# Designing a nanobody against an Ig-like domain-containing protein

The target is an Ig-like domain-containing protein from Bacillota.

Target sequence: MIYSGDTVRLKCHFKSLNGQSVDPTNPTLTTYDTDQTQIEQINLDDTNKEDVGVYFVDYQVPDDKQKIIFEFRGEHNSNPIVVRDSLEIKFN

Starting nanobody, numbered sequentially rather than by an antibody scheme: DVQLVESGGGLVQPGGSLRLSCVASGFTISDHGIGWVRQAPGKGLEWVSYIFWLGELWYADSVEGRFAISRDNAKNTLYLQMNRLKPEDTAVYYCAKEYSEEEDGILKNKIIAGQGTQVTVSS

Folding the sequences together gives this model.
């Protein structure tokens, strides 16, 4: 259960088309509201990395939204890698 | 159930054109990243072109300027217009949808694809 103003760890594992863990080039996390408007874009570096291909962001959820979409994106051998999901946020 | 059905492949001479189609069912094409993956004989899979879920287009360097990806949201259909085809474009072309799967609190990228359509570029 995630509440308005919480910090949540968003975490992904980047894999190549052939299923191998990879460290993408130019990894980012982008968040959007349900109207598809970008809220924030965060460039990821080694401080966001736990292991080969495993990245995280401690993200403070907005206090005025009930749902956001988050997208981890990067490139490997010029191919895009995209991990996207949504996060439900409750008001108290 | 999610299904992707490719069509439009065939035999064409170098310099020719083909248009591939992919009819999707079980999901709304405009809600997802979707594109074309190909596999040449004896080679691995590679993305040829991709539409990010918000509509940004991407092309592999080997096809940029020759191929055009598009979608018709009303028909839930993805297209690939292939112009100035070369023998090295010979491959099975798959329509592929990205999805994410959570395992132990970690999201992983995955794809689901159709059965593919053969494109052969030969004189």
């Amino acid at each position: 259960m995630i509440y308005s103003g919480d910090t949540v760890r968003l975490k992904c594992h980047f894999k190549s088309l052939n299923g191998q863990s990879v460290d993408p080039t130019n990894p980012t996390l982008t968040t959007y509201d349900t109207d598809q408007t970008q809220i924030e874009q965060i460039n990821l570096d080694d401080t966001n990395k736990e292991d080969v291909g495993v990245y995280f962001v401690d993200y403070q959820v907005p206090d005025d939204k009930q749902k956001i979409i988050f997208e981890f994106r990067g490139e490997h051998n010029s191919n895009p890698i995209v991990v996207r999901d949504s996060l439900e946020i409750k008001f108290n | 159930d999610v299904q992707l059905v490719e069509s439009g492949g065939g035999l064409v001479q170098p310099g020719g054109s083909l248009r591939l189609s992919c009819v999707a069912s079980g999901f709304t094409i405009s809600d997802h990243g979707i594109g074309w993956v190909r596999q040449a004989p004896g080679k691995g899979l590679e993305w040829v072109s991709y539409i990010f879920w918000l509509g940004e287009l991407w092309y592999a360097d080997s096809v940029e300027g020759r191929f055009a990806i598009s979608r018709d949201n009303a028909k839930n259909t993805l297209y690939l217009q292939m112009n100035r085809l070369k023998p090295e474009d010979t491959a099975v072309y798959y329509c592929a949808k990205e999805y994410s799967e959570e395992e132990d609190g970690i999201l992983k990228n995955k794809i689901i694809a159709g059965q593919g359509t053969q494109v052969t570029v030969s004189s």

All structures and effects on binding described here are computed, and none has been checked by experiment.

## 1. G105W

What happens when G105W puts a large ring into the binder's CDR3 loop? The variant ranks lower than its parent, the starting design. Tryptophan only grazes target K11, as glycine does, while binder Y50 loses its packing against target P80. The swap may sacrifice glycine's flexibility for nothing in return.

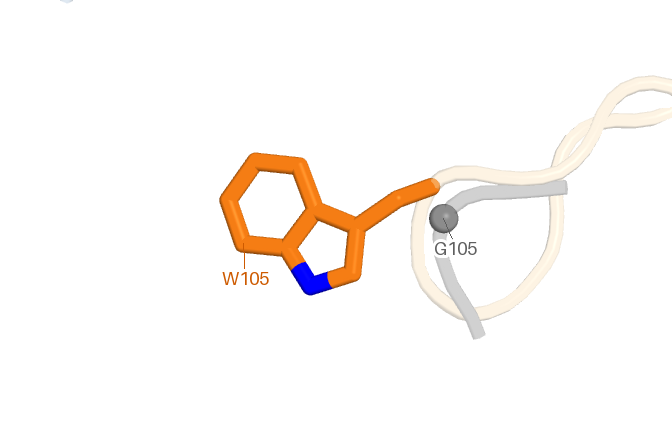
G105W is shown with the old side chain gray and the new one orange; target residues, otherwise blue, are too distant to appear. In every panel, a dashed line is a polar contact in that particular model; only those that persist from model to model count as bonds in the text.

## 2. W53I and I106L

How does the binder fare with W53I in CDR2 and I106L in CDR3? The modelled interface deteriorates. Binder W53 lies against target Y32, Q36, I69 and R84 and hydrogen-bonds to E71, whereas isoleucine reaches only Y32. Binder L106 trades target C12 for V54. Losing the broad indole ring seems the greater cost, though the swaps are not tested separately.

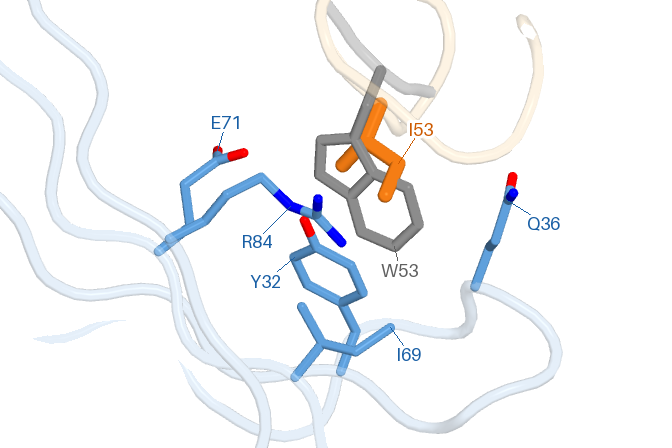
W53I is shown with target Y32, Q36, I69, E71 and R84.

## 3. K108E

What does reversing a CDR3 charge with K108E do? The swap is predicted to be helpful, and this variant becomes the parent. The old lysine only brushes target H13, K15 and V83. Glutamate settles against H13 and K15 and forms a salt bridge with the latter. Pairing opposite charges apparently outweighs a lost backbone hydrogen bond between binder L107 and target K11.

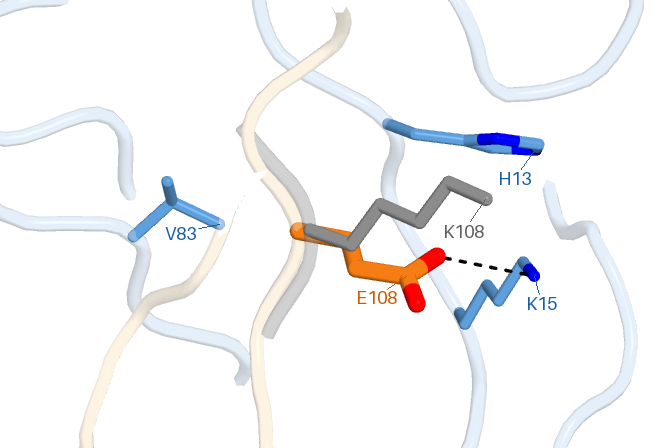
K108E appears beside target H13, K15 and V83.

## 4. W53Q, L54S and N109D

What comes of the more polar combination W53Q, L54S and N109D? It ranks far lower, and the binder cannot be placed reliably. In the parent, binder W53 and L54 cover target Y32 and Q36, while binder N109 hydrogen-bonds to the backbone of target K15. Stripping hydrophobic surface from CDR2 is a plausible cause, but no single swap can be blamed.

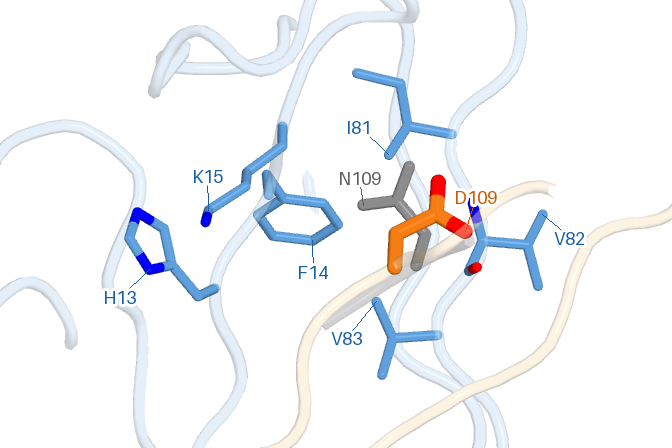
N109D is drawn with target H13, F14, K15, I81, V82 and V83.

## 5. Y50A, L54R and E108D

Where do Y50A, L54R and E108D leave the design? It ranks lower than the parent. Alanine gives up the tyrosine's contact with target P80, while arginine stays against target Y32 and bonds to the backbone of Q36. Aspartate keeps the salt bridge to target K15 but no longer rests against H13 and K15. The shorter side chains may simply cover too little surface.

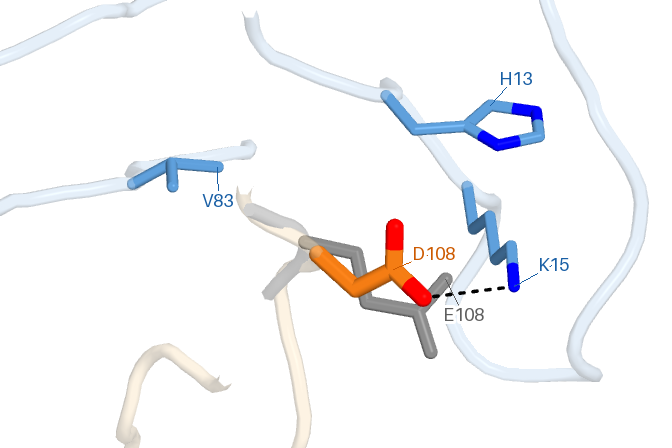
E108D is shown near target H13, K15 and V83.

## 6. E98N, S100R and I111L

How does CDR3 respond to E98N, S100R and I111L? Together they are predicted to be harmful. Arginine replaces serine's hydrogen bond to the backbone of target R84 with a salt bridge to D85. However, asparagine loses glutamate's hold on target V82, and leucine only skims target L17, where isoleucine sits closely. The new charge pair seems insufficient to offset these losses.

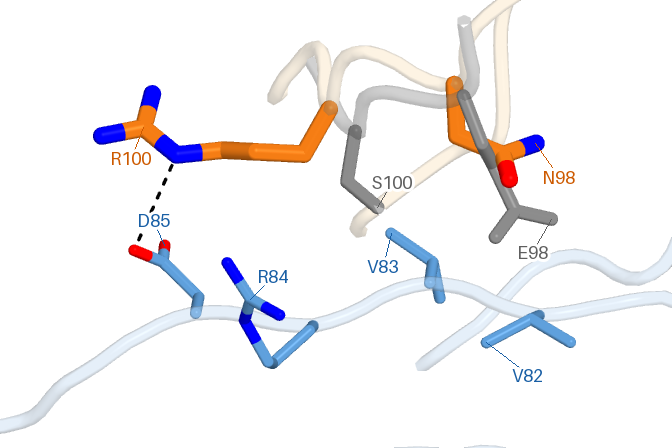
S100R and E98N appear with target V82, V83, R84 and D85.

## 7. F52L and S100W

What if F52L removes a ring from CDR2 while S100W adds one to CDR3? The modelled interface deteriorates sharply. Binder F52 rests on target R73, P80 and V82, which leucine scarcely reaches. Tryptophan finds contacts along target V82 to R84, but binder W47 loses its backbone hydrogen bond to target N79. Both the gap and the added bulk could disturb the fit.

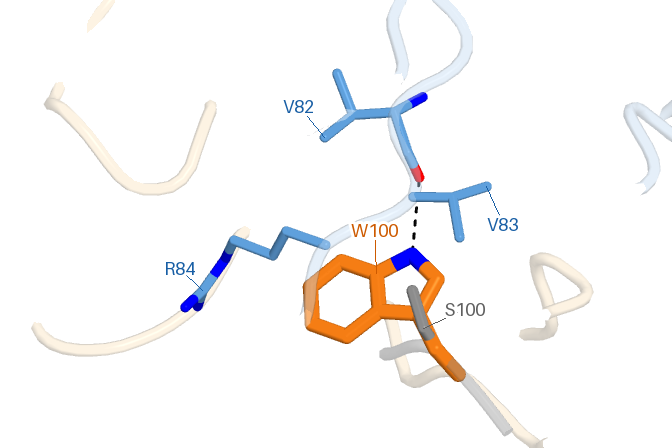
S100W is shown alongside target V82, V83 and R84.

## 8. W58F and N109P

What follows from W58F at the end of CDR2 and N109P in CDR3? The design ranks higher, and both swaps are carried forward. Phenylalanine keeps target P80 and exchanges N79 for S78. Proline loses asparagine's hydrogen bond to the backbone of target K15 but nestles against K15, I81 and V83. Its ring may suit this largely nonpolar patch and steady the loop, although either swap could account for the gain.

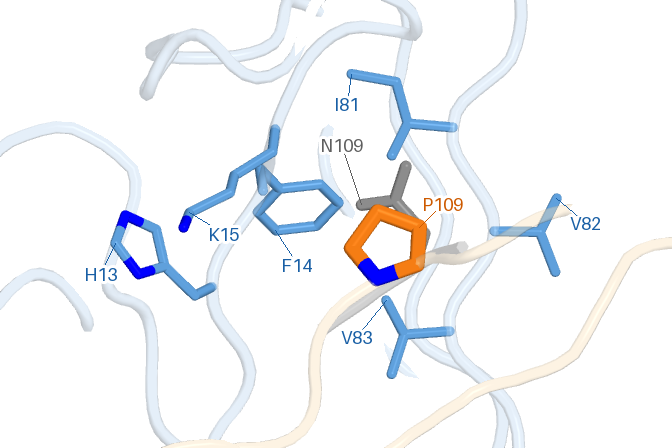
N109P is shown among target H13, F14, K15, I81, V82 and V83.

## 9. E98T, S100Q and P109I

How do the CDR3 swaps E98T, S100Q and P109I compare with this parent? The variant ranks far lower. Threonine forfeits glutamate's packing against target V82 and its salt bridge to R84. Glutamine touches target V83 but lacks serine's bond to the R84 backbone, and isoleucine shifts from target K15 and I81 toward V82. CDR3 probably loses support at several points at once.

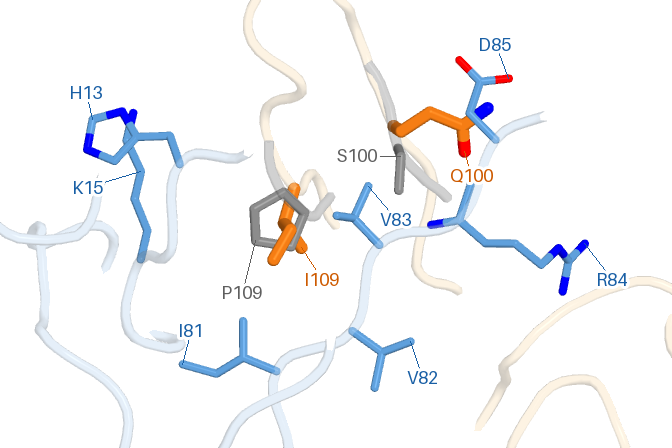
P109I and S100Q appear with target H13, K15, I81, V82, V83, R84 and D85.

## 10. L107I

What is the effect of L107I alone? In this parent it is predicted to be very harmful, and no dependable binding arrangement emerges. Binder L107 pairs its backbone with target H13 and sets its side chain against F70, V83 and D85. Isoleucine branches closer to the backbone, which might matter in this version of the loop, but the contacts do not explain the drop.

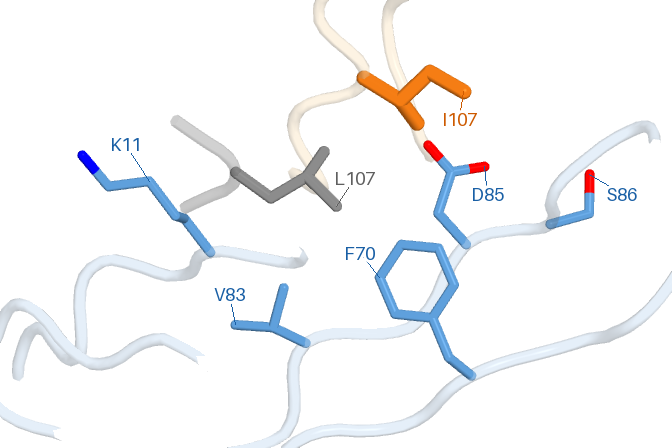
L107I is overlaid on the parent's pose, with target K11, F70, V83, D85 and S86.

## 11. F58Y, L107A and I111L

What do F58Y, L107A and I111L do together? The modelled interface deteriorates greatly. Tyrosine adds a hydrogen bond to the backbone of target S78, and leucine maintains contact with target L17. Alanine makes backbone bonds to target K11 and H13 but leaves F70, V83 and D85 without its side-chain contact. This suggests that backbone pairing cannot replace hydrophobic bulk at binder position 107.

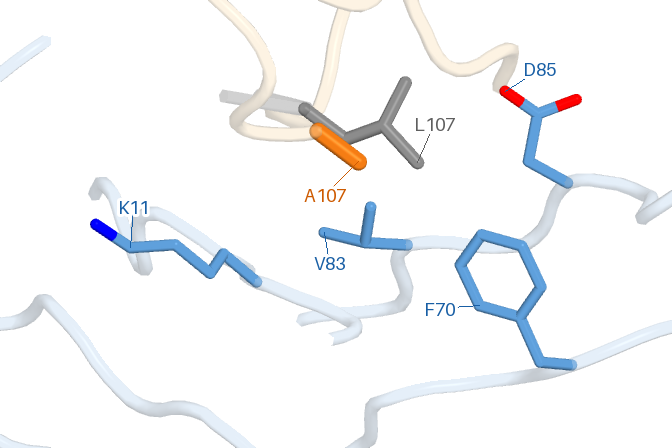
L107A is drawn beside target K11, F70, V83 and D85.

## 12. Y50Q

How does Y50Q, at the start of CDR2, affect the design? It ranks lower. Tyrosine only lightly touches target P80 and V82, and glutamine just brushes P80. Elsewhere, binder W47 loses its backbone bond to target N79 and its packing against P80, and binder E98 comes off target V82. Position 50 may therefore act through its neighbours.

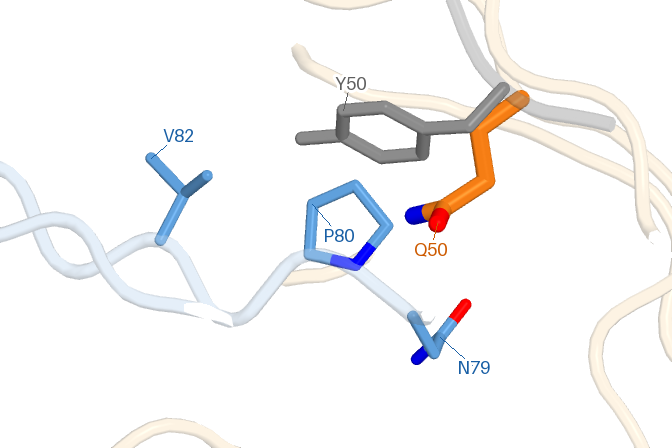
Y50Q is shown with target N79, P80 and V82.

## 13. G33E, W53R and F58M

What happens when G33E in CDR1 joins W53R and F58M? The design ranks far lower, with no trustworthy placement on the target. In the parent, binder G33 and W53 both lie near target R84, and binder F58 meets target S78 and P80. Arginine might repel R84 and glutamate might crowd the site, but neither idea can be checked without reliable new contacts.

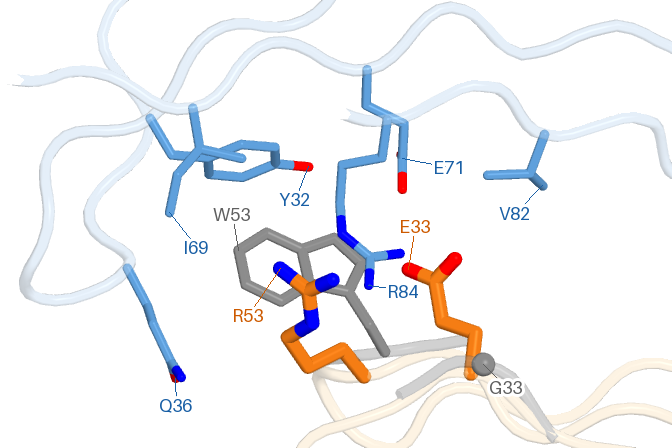
W53R and G33E are superimposed on the parent's pose, with target Y32, Q36, I69, E71, V82 and R84.

## 14. W53E

What does an acidic side chain in CDR2, from W53E, bring? The swap is predicted to be harmful. Glutamate forms a salt bridge with target R84 but gives up tryptophan's contacts with Y32, Q36 and I69 and its hydrogen bond to E71. Because this swap stands alone, it suggests that broad aromatic coverage is worth more here than a charge pair.

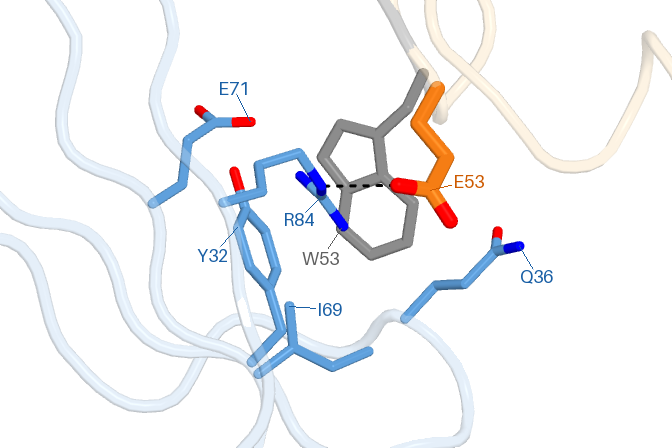
W53E appears among target Y32, Q36, I69, E71 and R84.

## 15. W53Q and F58Q

How do neutral amides perform in W53Q and F58Q? The modelled interface deteriorates severely, leaving the binder's position uncertain. The parent's rings cover separate patches, around target Y32 and target P80. Glutamine can form hydrogen bonds but offers little flat, nonpolar surface, so both patches probably lose support.

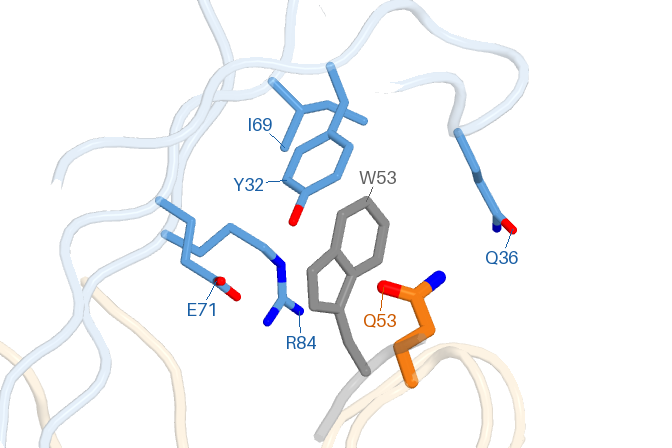
W53Q is placed on the parent's pose beside target Y32, Q36, I69, E71 and R84.

## 16. Y50K, S100K and L107I

What results from combining Y50K, S100K and L107I? The modelled interface improves, and all three swaps pass into the new parent. Binder K50 lies against target P80, which tyrosine only grazes. Binder K100 exchanges serine's bond to the backbone of target R84 for a salt bridge with D85. Binder I107 retains leucine's contacts, adds target C12 and R84, and pairs its backbone with K11 as well as H13.

Since L107I alone ranks far lower, its effect appears to depend on one or both lysines. A swap judged in one sequence can behave differently in another.

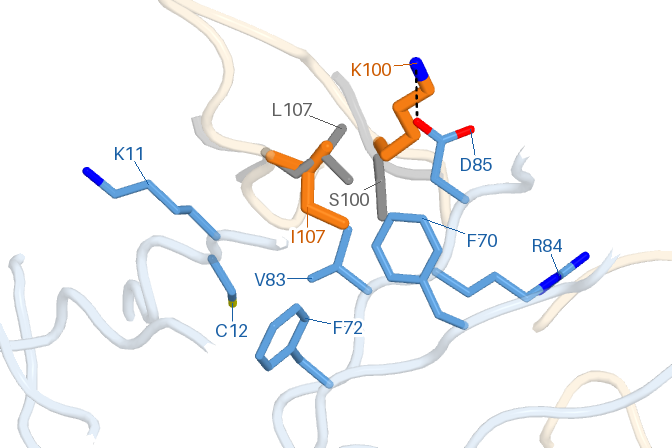
L107I and S100K are shown with target K11, C12, F70, F72, V83, R84 and D85.

## 17. F52M

What if F52M puts a flexible chain in place of a CDR2 ring? The swap is predicted to be harmless, ranking about level with the parent, which is retained. Methionine keeps target P80 but lets go of R73 and V82. Binder K50 gains a hydrogen bond to the backbone of target P80, and binder F58 reaches target N79, which may compensate.

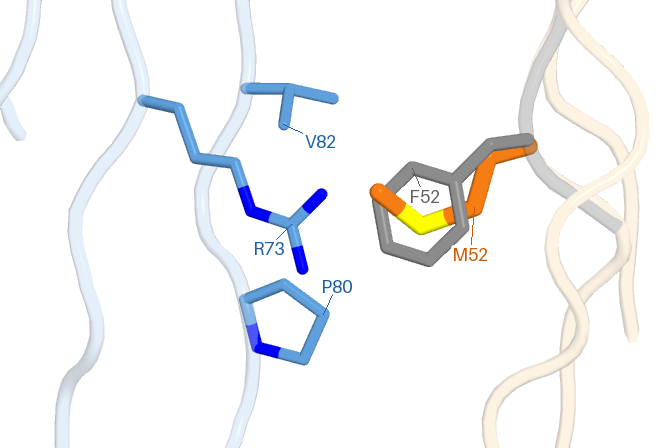
F52M is drawn with target R73, P80 and V82.

## 18. L54H, E56T and F58I

How does CDR2 take L54H, E56T and F58I? The variant ranks far lower. Histidine still meets target Y32 and Q36, and isoleucine still meets target P80. Threonine, however, loses glutamate's salt bridge to target R73, and binder V37 slips off target L17. The missing charge pair is a likely contributor, though it is not isolated.

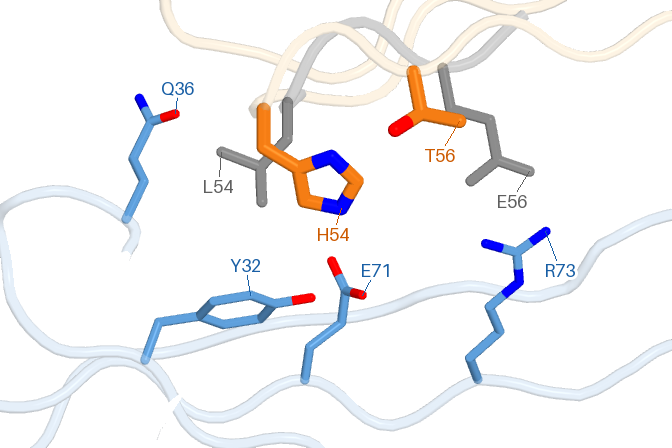
L54H and E56T appear with target Y32, Q36, E71 and R73.

## What this target wants from a binder

The best design comes from trial 16 and carries Y50K, W58F, S100K, L107I, K108E and N109P. It ranks far higher than the start, and its interface is predicted with confidence.

Final sequence: DVQLVESGGGLVQPGGSLRLSCVASGFTISDHGIGWVRQAPGKGLEWVSKIFWLGELFYADSVEGRFAISRDNAKNTLYLQMNRLKPEDTAVYYCAKEYKEEEDGIIEPKIIAGQGTQVTVSS

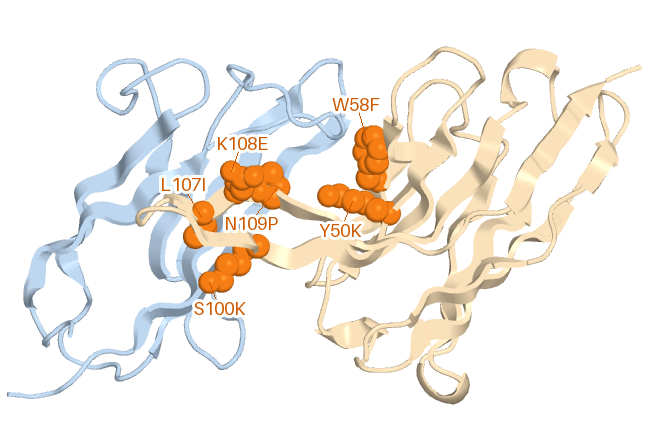
The whole final complex shows the target in pale blue and the binder in pale orange, with side chains that differ from the start as orange spheres.

The predictions favor broad nonpolar contact from CDR2. Binder W53 spans target Y32, Q36, I69 and R84 while bonding to E71, with binder L54 alongside. Near target P80, binder position 52 accepts phenylalanine or methionine, and phenylalanine serves at 58. Binder V37, L45, W47 and I111 gather around target L17.

In CDR3, they favor a bulky aliphatic residue at 107 against target F70 and V83, with its backbone paired to the target strand bearing H13. Isoleucine is favored there only in the company of binder K50 and K100. Binder I106 lies along the same strand, and binder P109 covers target I81 and V83.

Matched charges complete the modelled interface: binder E56, K100 and E108 pair with target R73, D85 and K15, respectively, though only E108 is tested alone. The predictions argue against replacing binder W53, putting tryptophan at 105 or keeping lysine at 108, and, less directly, against shrinking 107 or removing the acids at 56 and 98. They also caution against gaining a salt bridge at the cost of extensive packing.